Mutating a minibinder against peptide deformylase

This site on peptide deformylase poses a mixed chemical problem. Several positively charged arginines lie among valine, proline and aromatic side chains, and loops offer backbone groups for hydrogen bonding. A binder has to cover the nonpolar surface while accommodating the charges and polar groups beside it.

Target sequence: MVRRVRTYPDPVLLARCAPAGAADAERLVADLVDTMRALPRCVGLAAPQIGEPLRVAVVDCAVHPAATAGNGLLLLVNPVIVERAGSEVGREGCQSIPQYLVDVKRSRRIVVRSEWAPALAWCAGFEARAVQHELDHLEGVLILDRAAGARAIHRRPGAGAD

Starting binder, 80 residues: MTPEEILEKQFSLKLEEFEEFVKKKEEQGIKIKTPEDFQKILDDFEKEEPELFEKLFEFAKGVTSVEALRKKIFDSFFWI

Predicted starting complex, target first:
Amino acid sequence: MVRRVRTYPDPVLLARCAPAGAADAERLVADLVDTMRALPRCVGLAAPQIGEPLRVAVVDCAVHPAATAGNGLLLLVNPVIVERAGSEVGREGCQSIPQYLVDVKRSRRIVVRSEWAPALAWCAGFEARAVQHELDHLEGVLILDRAAGARAIHRRPGAGAD
Amino acid sequence: MTPEEILEKQFSLKLEEFEEFVKKKEEQGIKIKTPEDFQKILDDFEKEEPELFEKLFEFAKGVTSVEALRKKIFDSFFWI
Repeated sequence: MVRRVRTYPDPVLLARCAPAGAADAERLVADLVDTMRALPRCVGLAAPQIGEPLRVAVVDCAVHPAATAGNGLLLLVNPVIVERAGSEVGREGCQSIPQYLVDVKRSRRIVVRSEWAPALAWCAGFEARAVQHELDHLEGVLILDRAAGARAIHRRPGAGAD
Repeated sequence: MTPEEILEKQFSLKLEEFEEFVKKKEEQGIKIKTPEDFQKILDDFEKEEPELFEKLFEFAKGVTSVEALRKKIFDSFFWI
């Protein structure tokens, strides 16, 4: 089911998410995928963004130019980053903060463990950035909290048309 | 505002025009599902809106190649 995306300063976005049980994870993965697919140009979504403070997220970076090494659709249930390497500043947009793009420092490569298949995923570049972004949501951390300097926050085109 | 802030503001404003270009293509039934789809839409943009493409290049601080410009557009365009 397509769900309403919550926007800052909705308090659900600031919550430290609880572990998801199997029944909740099945329902939330389906809703997150449906919601992500309904949003233009969206490649990741976390459960608190649909009002559910549980540790579930989805990522699909297939459109990215370097996607030939990517994992396709990642279904992340109770995920943990178990390895990190490198760092890179890159620009991030978030459906929950539509007004801004933020330059954020992330690890260039990660290994993420999840309770769902694939149990381990090796992610690099933009996919690694997307996964780290979604996992931050599970900790109540937003891209505004990770701005890479005084000039890292930029007004998103068209966001302030009101 | 610093010169860098002015360039970034101008880039963001011109990126809105690129987003309108993409919206028109999507309304015509074009879907962006693969890297090749995105590269194709950037090829069309450079051909059909050459003045706008050049302005994005001029306003992209530190960008010295078409490939670097395309990456900056991509990173600003997708939601994670």

All structures and outcomes here were computed, so experiments might show different effects on binding. Mutations were made only in the binder, and each design was compared with the baseline, the best design up to that point.

1. The first design carried T2->D/E8->Q/F78->W. T2 had grazed target R151, E8 had formed a salt bridge with target R91 and rested on H154, and F78 had packed against target R41 and V63. The predicted effect was negative, and the starting design remained the baseline. No reliable binding pose emerged. Losing the salt bridge or enlarging the ring at 78 could have been responsible, but neither was tested alone.

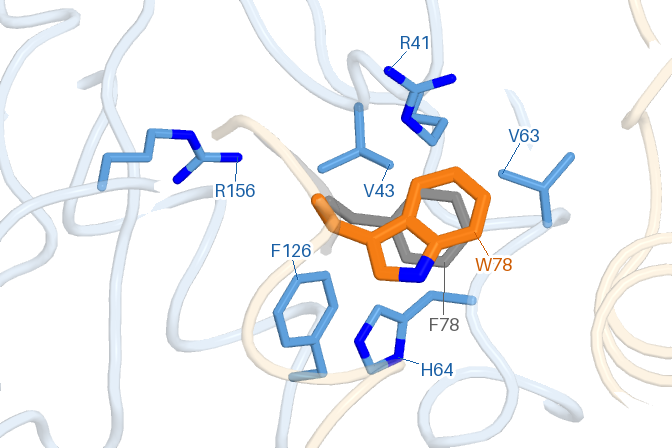
F78->W near target R41, V43, V63 and H64, with the old side chain in gray, the new one in orange and target residues in blue. These views use one predicted model apiece and draw its polar contacts as dashes; the discussion ignores those that don't recur across predictions.

2. In E4->F/P35->E/F77->M, the replaced E4 had only brushed target R151. P35, in the second helix, had lain against the target loop at V63, H64 and P65, while F77 had packed on target R41 and made a backbone hydrogen bond to it. The mutations had a negative predicted effect and were dropped. The model could not place the binder with confidence. A charged glutamate may have suited the largely nonpolar loop poorly.

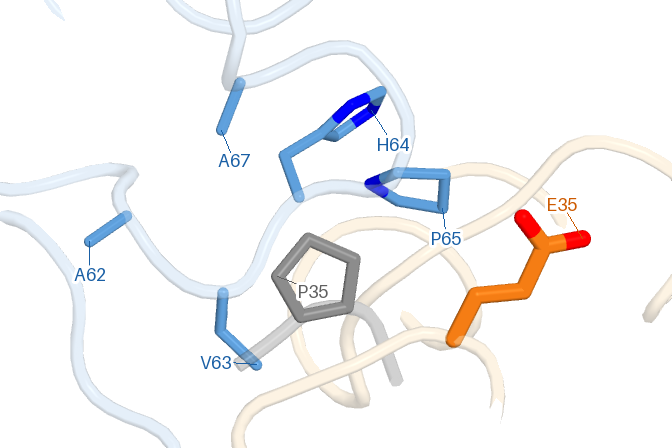
P35->E, overlaid on the baseline pose, beside target A62, V63, H64 and P65.

3. Next came S12->N/L15->Q/F78->Y. In the first helix, S12 had lightly touched target R155 and P157, and L15 had packed on P157. F78 had rested against target R41 and V63. Again the predicted effect was negative, with no dependable pose, and the baseline stood. Both designs that gave position 78 a larger, more polar ring had now lost ground, hinting at a preference for phenylalanine, although each included other mutations.

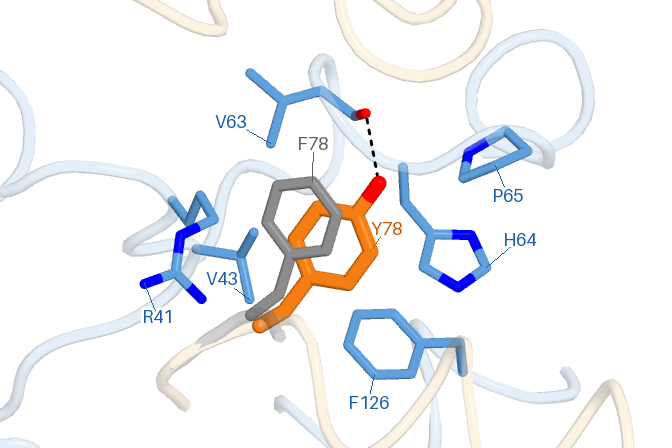
F78->Y among target R41, V43, V63 and H64.

4. E4->L/D75->K/F77->M altered the light contacts of E4 with target R151 and of D75 with target H64, R91 and F126, along with the packing of F77 on target R41. This combination was set aside after a negative predicted effect. Its pose was uncertain. Removing acids and adding a lysine near target arginines plausibly made the electrostatics less favorable.

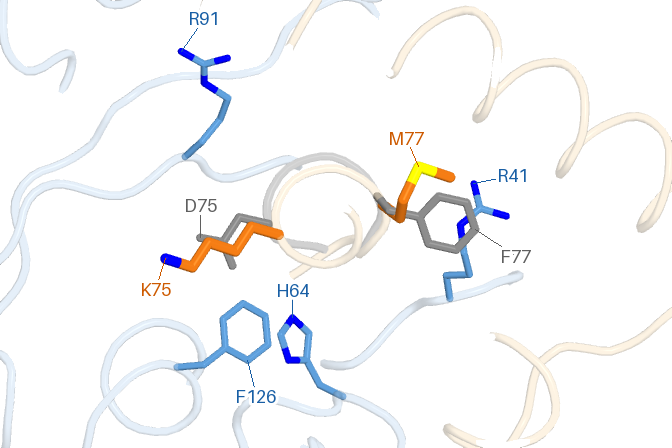
F77->M and D75->K with target R41, H64, R91 and F126.

5. The single mutation L15->F replaced a leucine that had packed on target P157. The predicted effect was neutral, so the baseline was unchanged. F15 found no stable contact with the target, and binder F77 lost its backbone hydrogen bond to target R41. Neither interaction appeared essential.

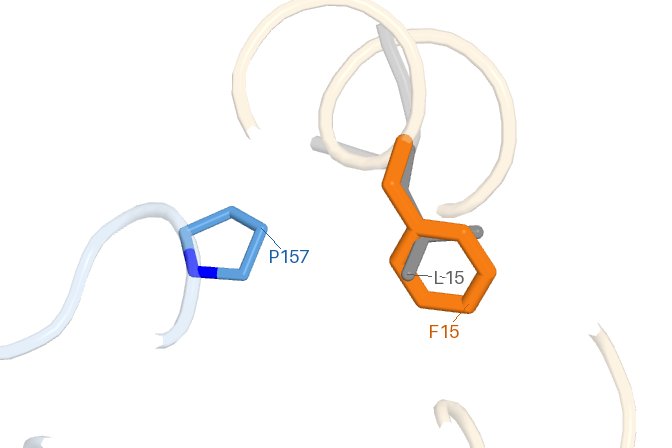
L15->F and target P157.

6. This design combined K33->V/F74->L/W79->S. K33 had skimmed target A62 and V63, and F74 had covered target V63, H64, P65 and F126. W79, in the C-terminal tail, had packed against target R41, G93, C94, Q95, P98 and R156, and its backbone had hydrogen-bonded to those of R41 and V43. Predicted binding was essentially unchanged, and the mutations were not kept. V33 still skimmed target V63, and L74 retained H64 and P65. S79 packed only on target Q95 but preserved the backbone bonds, which may matter more than the indole ring. New packing of binder Q39, D75 and F78 on target P65, F126 and V43, respectively, could also have compensated.

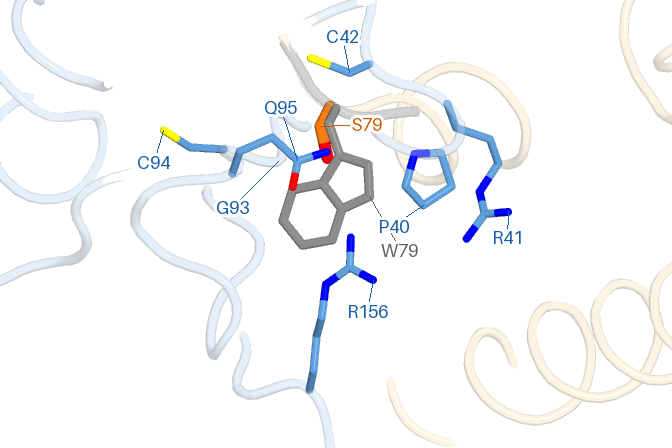
W79->S near target R41, C42, G93, C94, Q95 and R156.

7. In E19->Q/F74->I/F77->M, E19 had been in marginal contact with target R41 and P157. F74 had spanned target V63, H64, P65 and F126, and F77 had leaned on target R41. The predicted effect was negligible, leaving the baseline in place. Q19 stayed peripheral, I74 kept target H64 and P65, and M77 reproduced the contacts with R41. Binder F78 gained packing on target H64 and P65, and W79 on target C42. Methionine was thus tolerated at 77 here, making it an unlikely sole cause of the losses in designs 2 and 4.

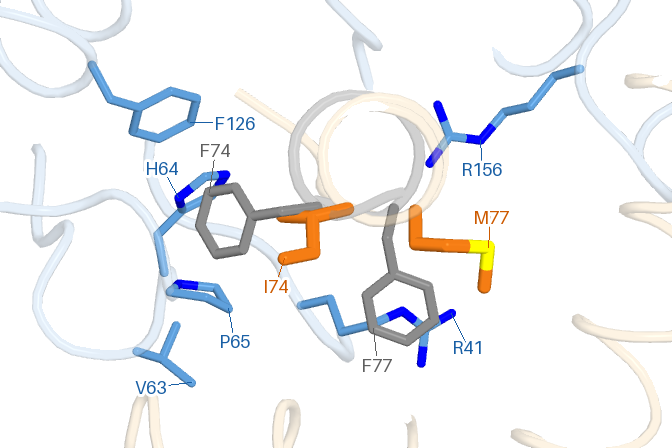
F74->I and F77->M beside target R41, V63, H64, P65 and F126.

8. K72->I replaced a lysine in the fourth helix that had sat close to the like charge of target R91. Its predicted effect was negative, and it was discarded. The binder no longer had a well-defined pose. Relief of charge repulsion would have suggested the opposite result, so the contacts gave no explanation. Possibly the beta-branched isoleucine fitted the helix poorly.

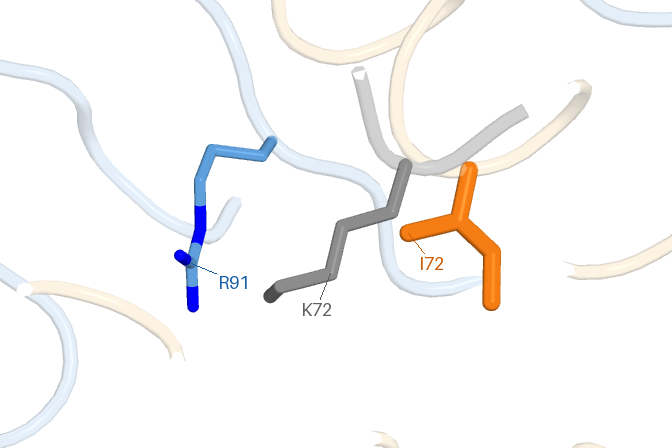
K72->I and target R91.

9. S12->L/F74->A/F77->Y changed a serine at the edge of target R155 and P157, the phenylalanine lying over V63, H64, P65 and F126, and the one against R41. The predicted effect was strongly positive, and this design became the baseline. L12 packed on target P157, a natural nonpolar pairing. A74 kept target H64 and P65, while Y77 packed on R41 without the backbone hydrogen bond. Binder Q39 reached target P65, and F78 added target V43 and H64. The small alanine may have let the helix settle closer than phenylalanine, leucine or isoleucine did, but the gain could not be assigned to one mutation.

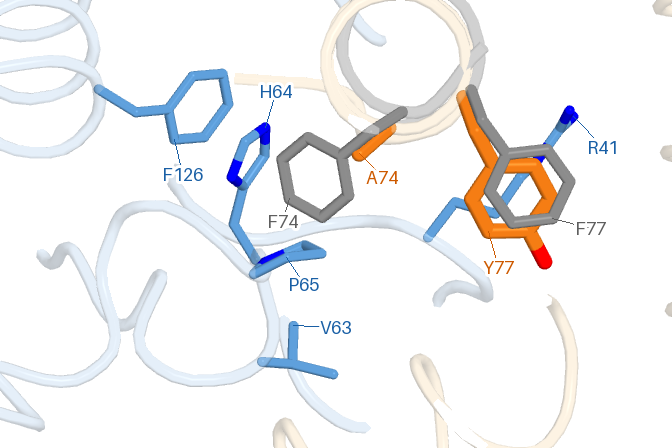
F74->A and F77->Y with target R41, V63, H64, P65 and F126.

10. I30->F affected a loop residue with no persistent target contact. It made no appreciable difference to predicted binding and was not retained. F30 likewise stayed off the target. A salt bridge from binder E5 to target R151 and a hydrogen bond from binder E16 to the backbone of target G158 reappeared, without evident benefit.

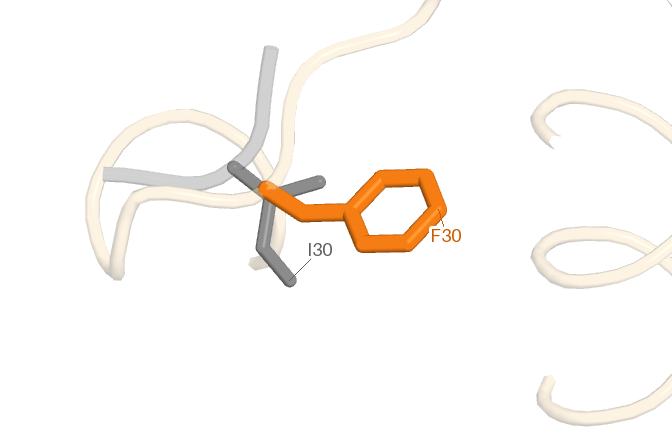
I30->F, with no target residue close enough to be drawn.

11. The mutations were E16->D/A74->S/D75->W. E16 had grazed target P157 and G158, A74 had packed on target H64 and P65, and D75 had hydrogen-bonded to H64 while touching target F126. A negative predicted effect left design 9 as the baseline. D16 formed a salt bridge with target R156 and a hydrogen bond to the G158 backbone. S74 made a backbone hydrogen bond to target H64 and kept P65. W75 spread over target H64, G90, F126 and R129, but lost the aspartate's hydrogen bond. That bond and the negative charge may have been worth more than the added packing.

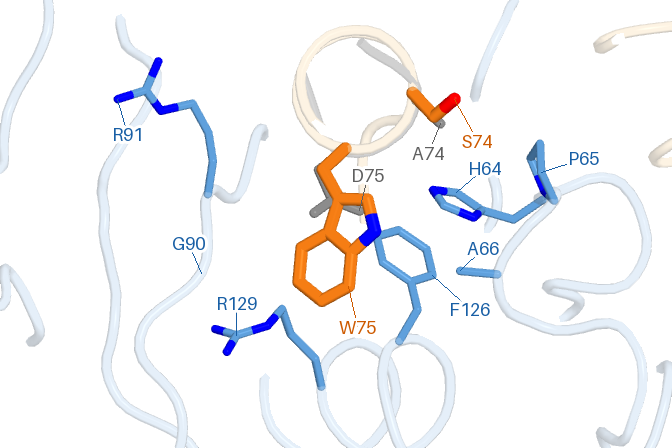
D75->W and A74->S near target H64, P65, G90, F126 and R129.

12. E8->Y/I32->A/F38->I replaced the glutamate paired with target R91 and resting on H154, an isoleucine just touching target V63, and a phenylalanine on target P65. Here the predicted effect was strongly negative, and the baseline held. Y8 kept target H154 but offered R91 only a hydrogen bond, while A32 and I38 preserved their predecessors' contacts. Binder E5 again paired with target R151. Loss of the R91 salt bridge was a plausible cause, consistent with design 1, though smaller side chains at 32 and 38 might also have loosened the binder's own core.

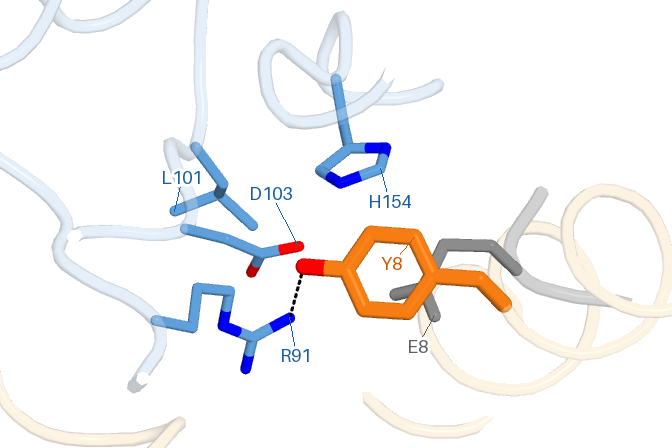
E8->Y with target R91, L101, D103 and H154.

13. P35->A was tested alone, at a proline that in this baseline packed on target A62. The mutation had a positive predicted effect and was carried forward. A35 packed on target T68 instead. A small nonpolar side chain without proline's rigid ring may have allowed the second helix to sit better against this loop.

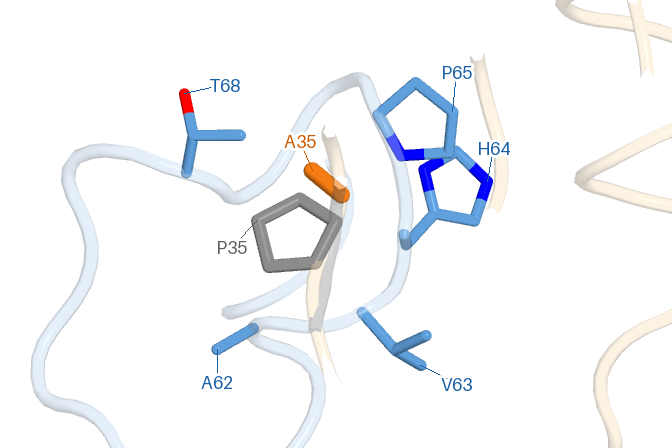
P35->A beside target A62, V63, H64, P65 and T68.

14. In L13->E/E16->A/K72->L, L13 had packed on target P157, E16 had brushed P157 and G158, and K72 had lain near target R91. The predicted effect was positive, making this the new baseline. E13 and A16 only grazed target P157, and L72 had no lasting target contact. Elsewhere, binder E5 packed on target R151, L12 reached target H154, and D75 added a backbone hydrogen bond to target H64. Removing the lysine's charge had not sufficed in design 8. Leucine, which favors helices more than isoleucine does, may have relieved the repulsion at less structural cost, although the accompanying mutations could equally explain the gain.

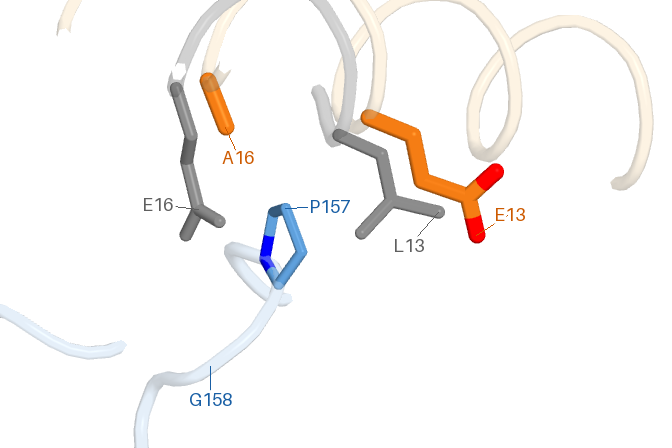
E16->A and L13->E near target P157 and G158.

15. T2->S/E26->Q/K33->E involved peripheral residues: T2 had grazed target R151, K33 had grazed target V63, and E26 had no regular contact. With a neutral predicted effect, the design was not adopted. S2 hydrogen-bonded to target R151 and binder E4 formed a salt bridge with it, while Q26 and E33 remained peripheral. Such polar contacts, probably exposed to water, seemed to add little.

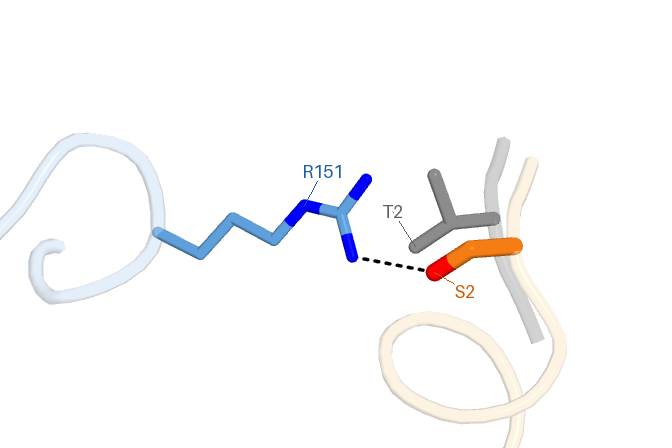
T2->S and target R151.

16. K24->R exchanged one basic residue for another at a first-helix position with no consistent target contact. Predicted binding stayed about level, and the baseline was retained. R24 also remained away from the target. Binder D75 lost its backbone hydrogen bond to target H64 at no apparent cost.

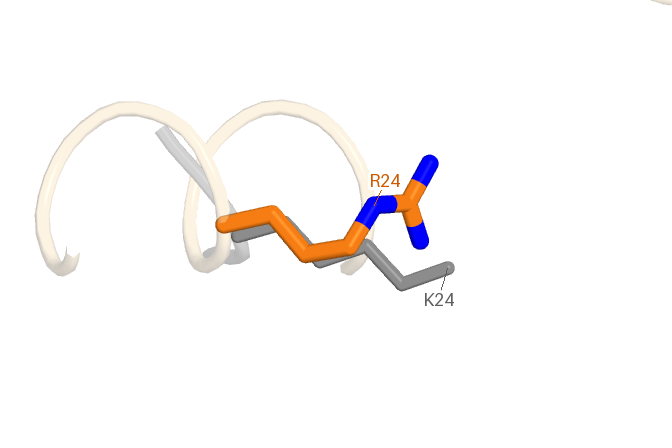
K24->R, with no target residue near enough to be shown.

Design 14 was the best overall, carrying S12->L/L13->E/E16->A/P35->A/K72->L/F74->A/F77->Y. Its predicted binding was far better than that of the starting design, and its interface was modelled with confidence.

Final binder sequence: MTPEEILEKQFLEKLAEFEEFVKKKEEQGIKIKTAEDFQKILDDFEKEEPELFEKLFEFAKGVTSVEALRKLIADSYFWI

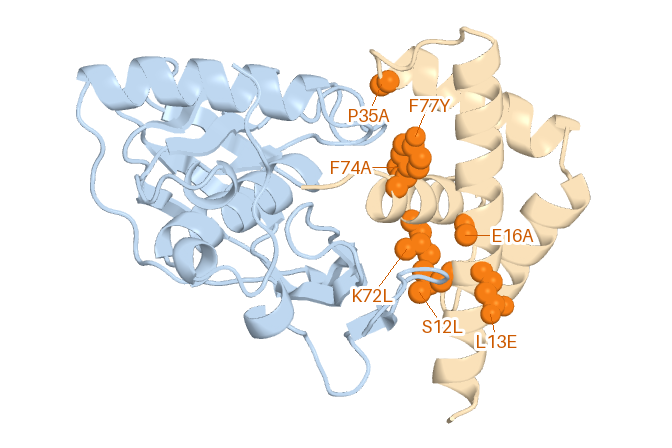
The final complex, with the target in pale blue, the binder in pale orange and side chains that differ from the start as orange spheres.

For this target, the predictions favored a binder whose C-terminal tail pairs with the target backbone, through W79 to target R41 and V43 and through I80 to target G93. The nonpolar I80 also packed against target V43, E92, F126, R129, A130 and H133, although it was never varied. Aromatic residues at binder 77 and 78 covered target R41, with F78 extending to V43, V63 and H64. The large side chain at 79 appeared more replaceable.

Along the target loop from A62 to T68, the predictions favored alanine at binder 35 and, within a combined change, at 74. Binder F38 and Q39 rested on target P65, and D75 hydrogen-bonded to target H64. On the first helix, the preferred design placed leucine at 12 against target H154 and P157, with glutamates facing target arginines: E8 with R91, E5 with R151, and E19 with R41 and R156.

The predictions argued against isoleucine at binder 72, where leucine was accommodated. More tentatively, because these came with other mutations, they disfavored removing the acid at 8 or 75, placing glutamate at 35, and enlarging the ring at 78. Extra polar contacts at the rim were no guarantee of better predicted binding.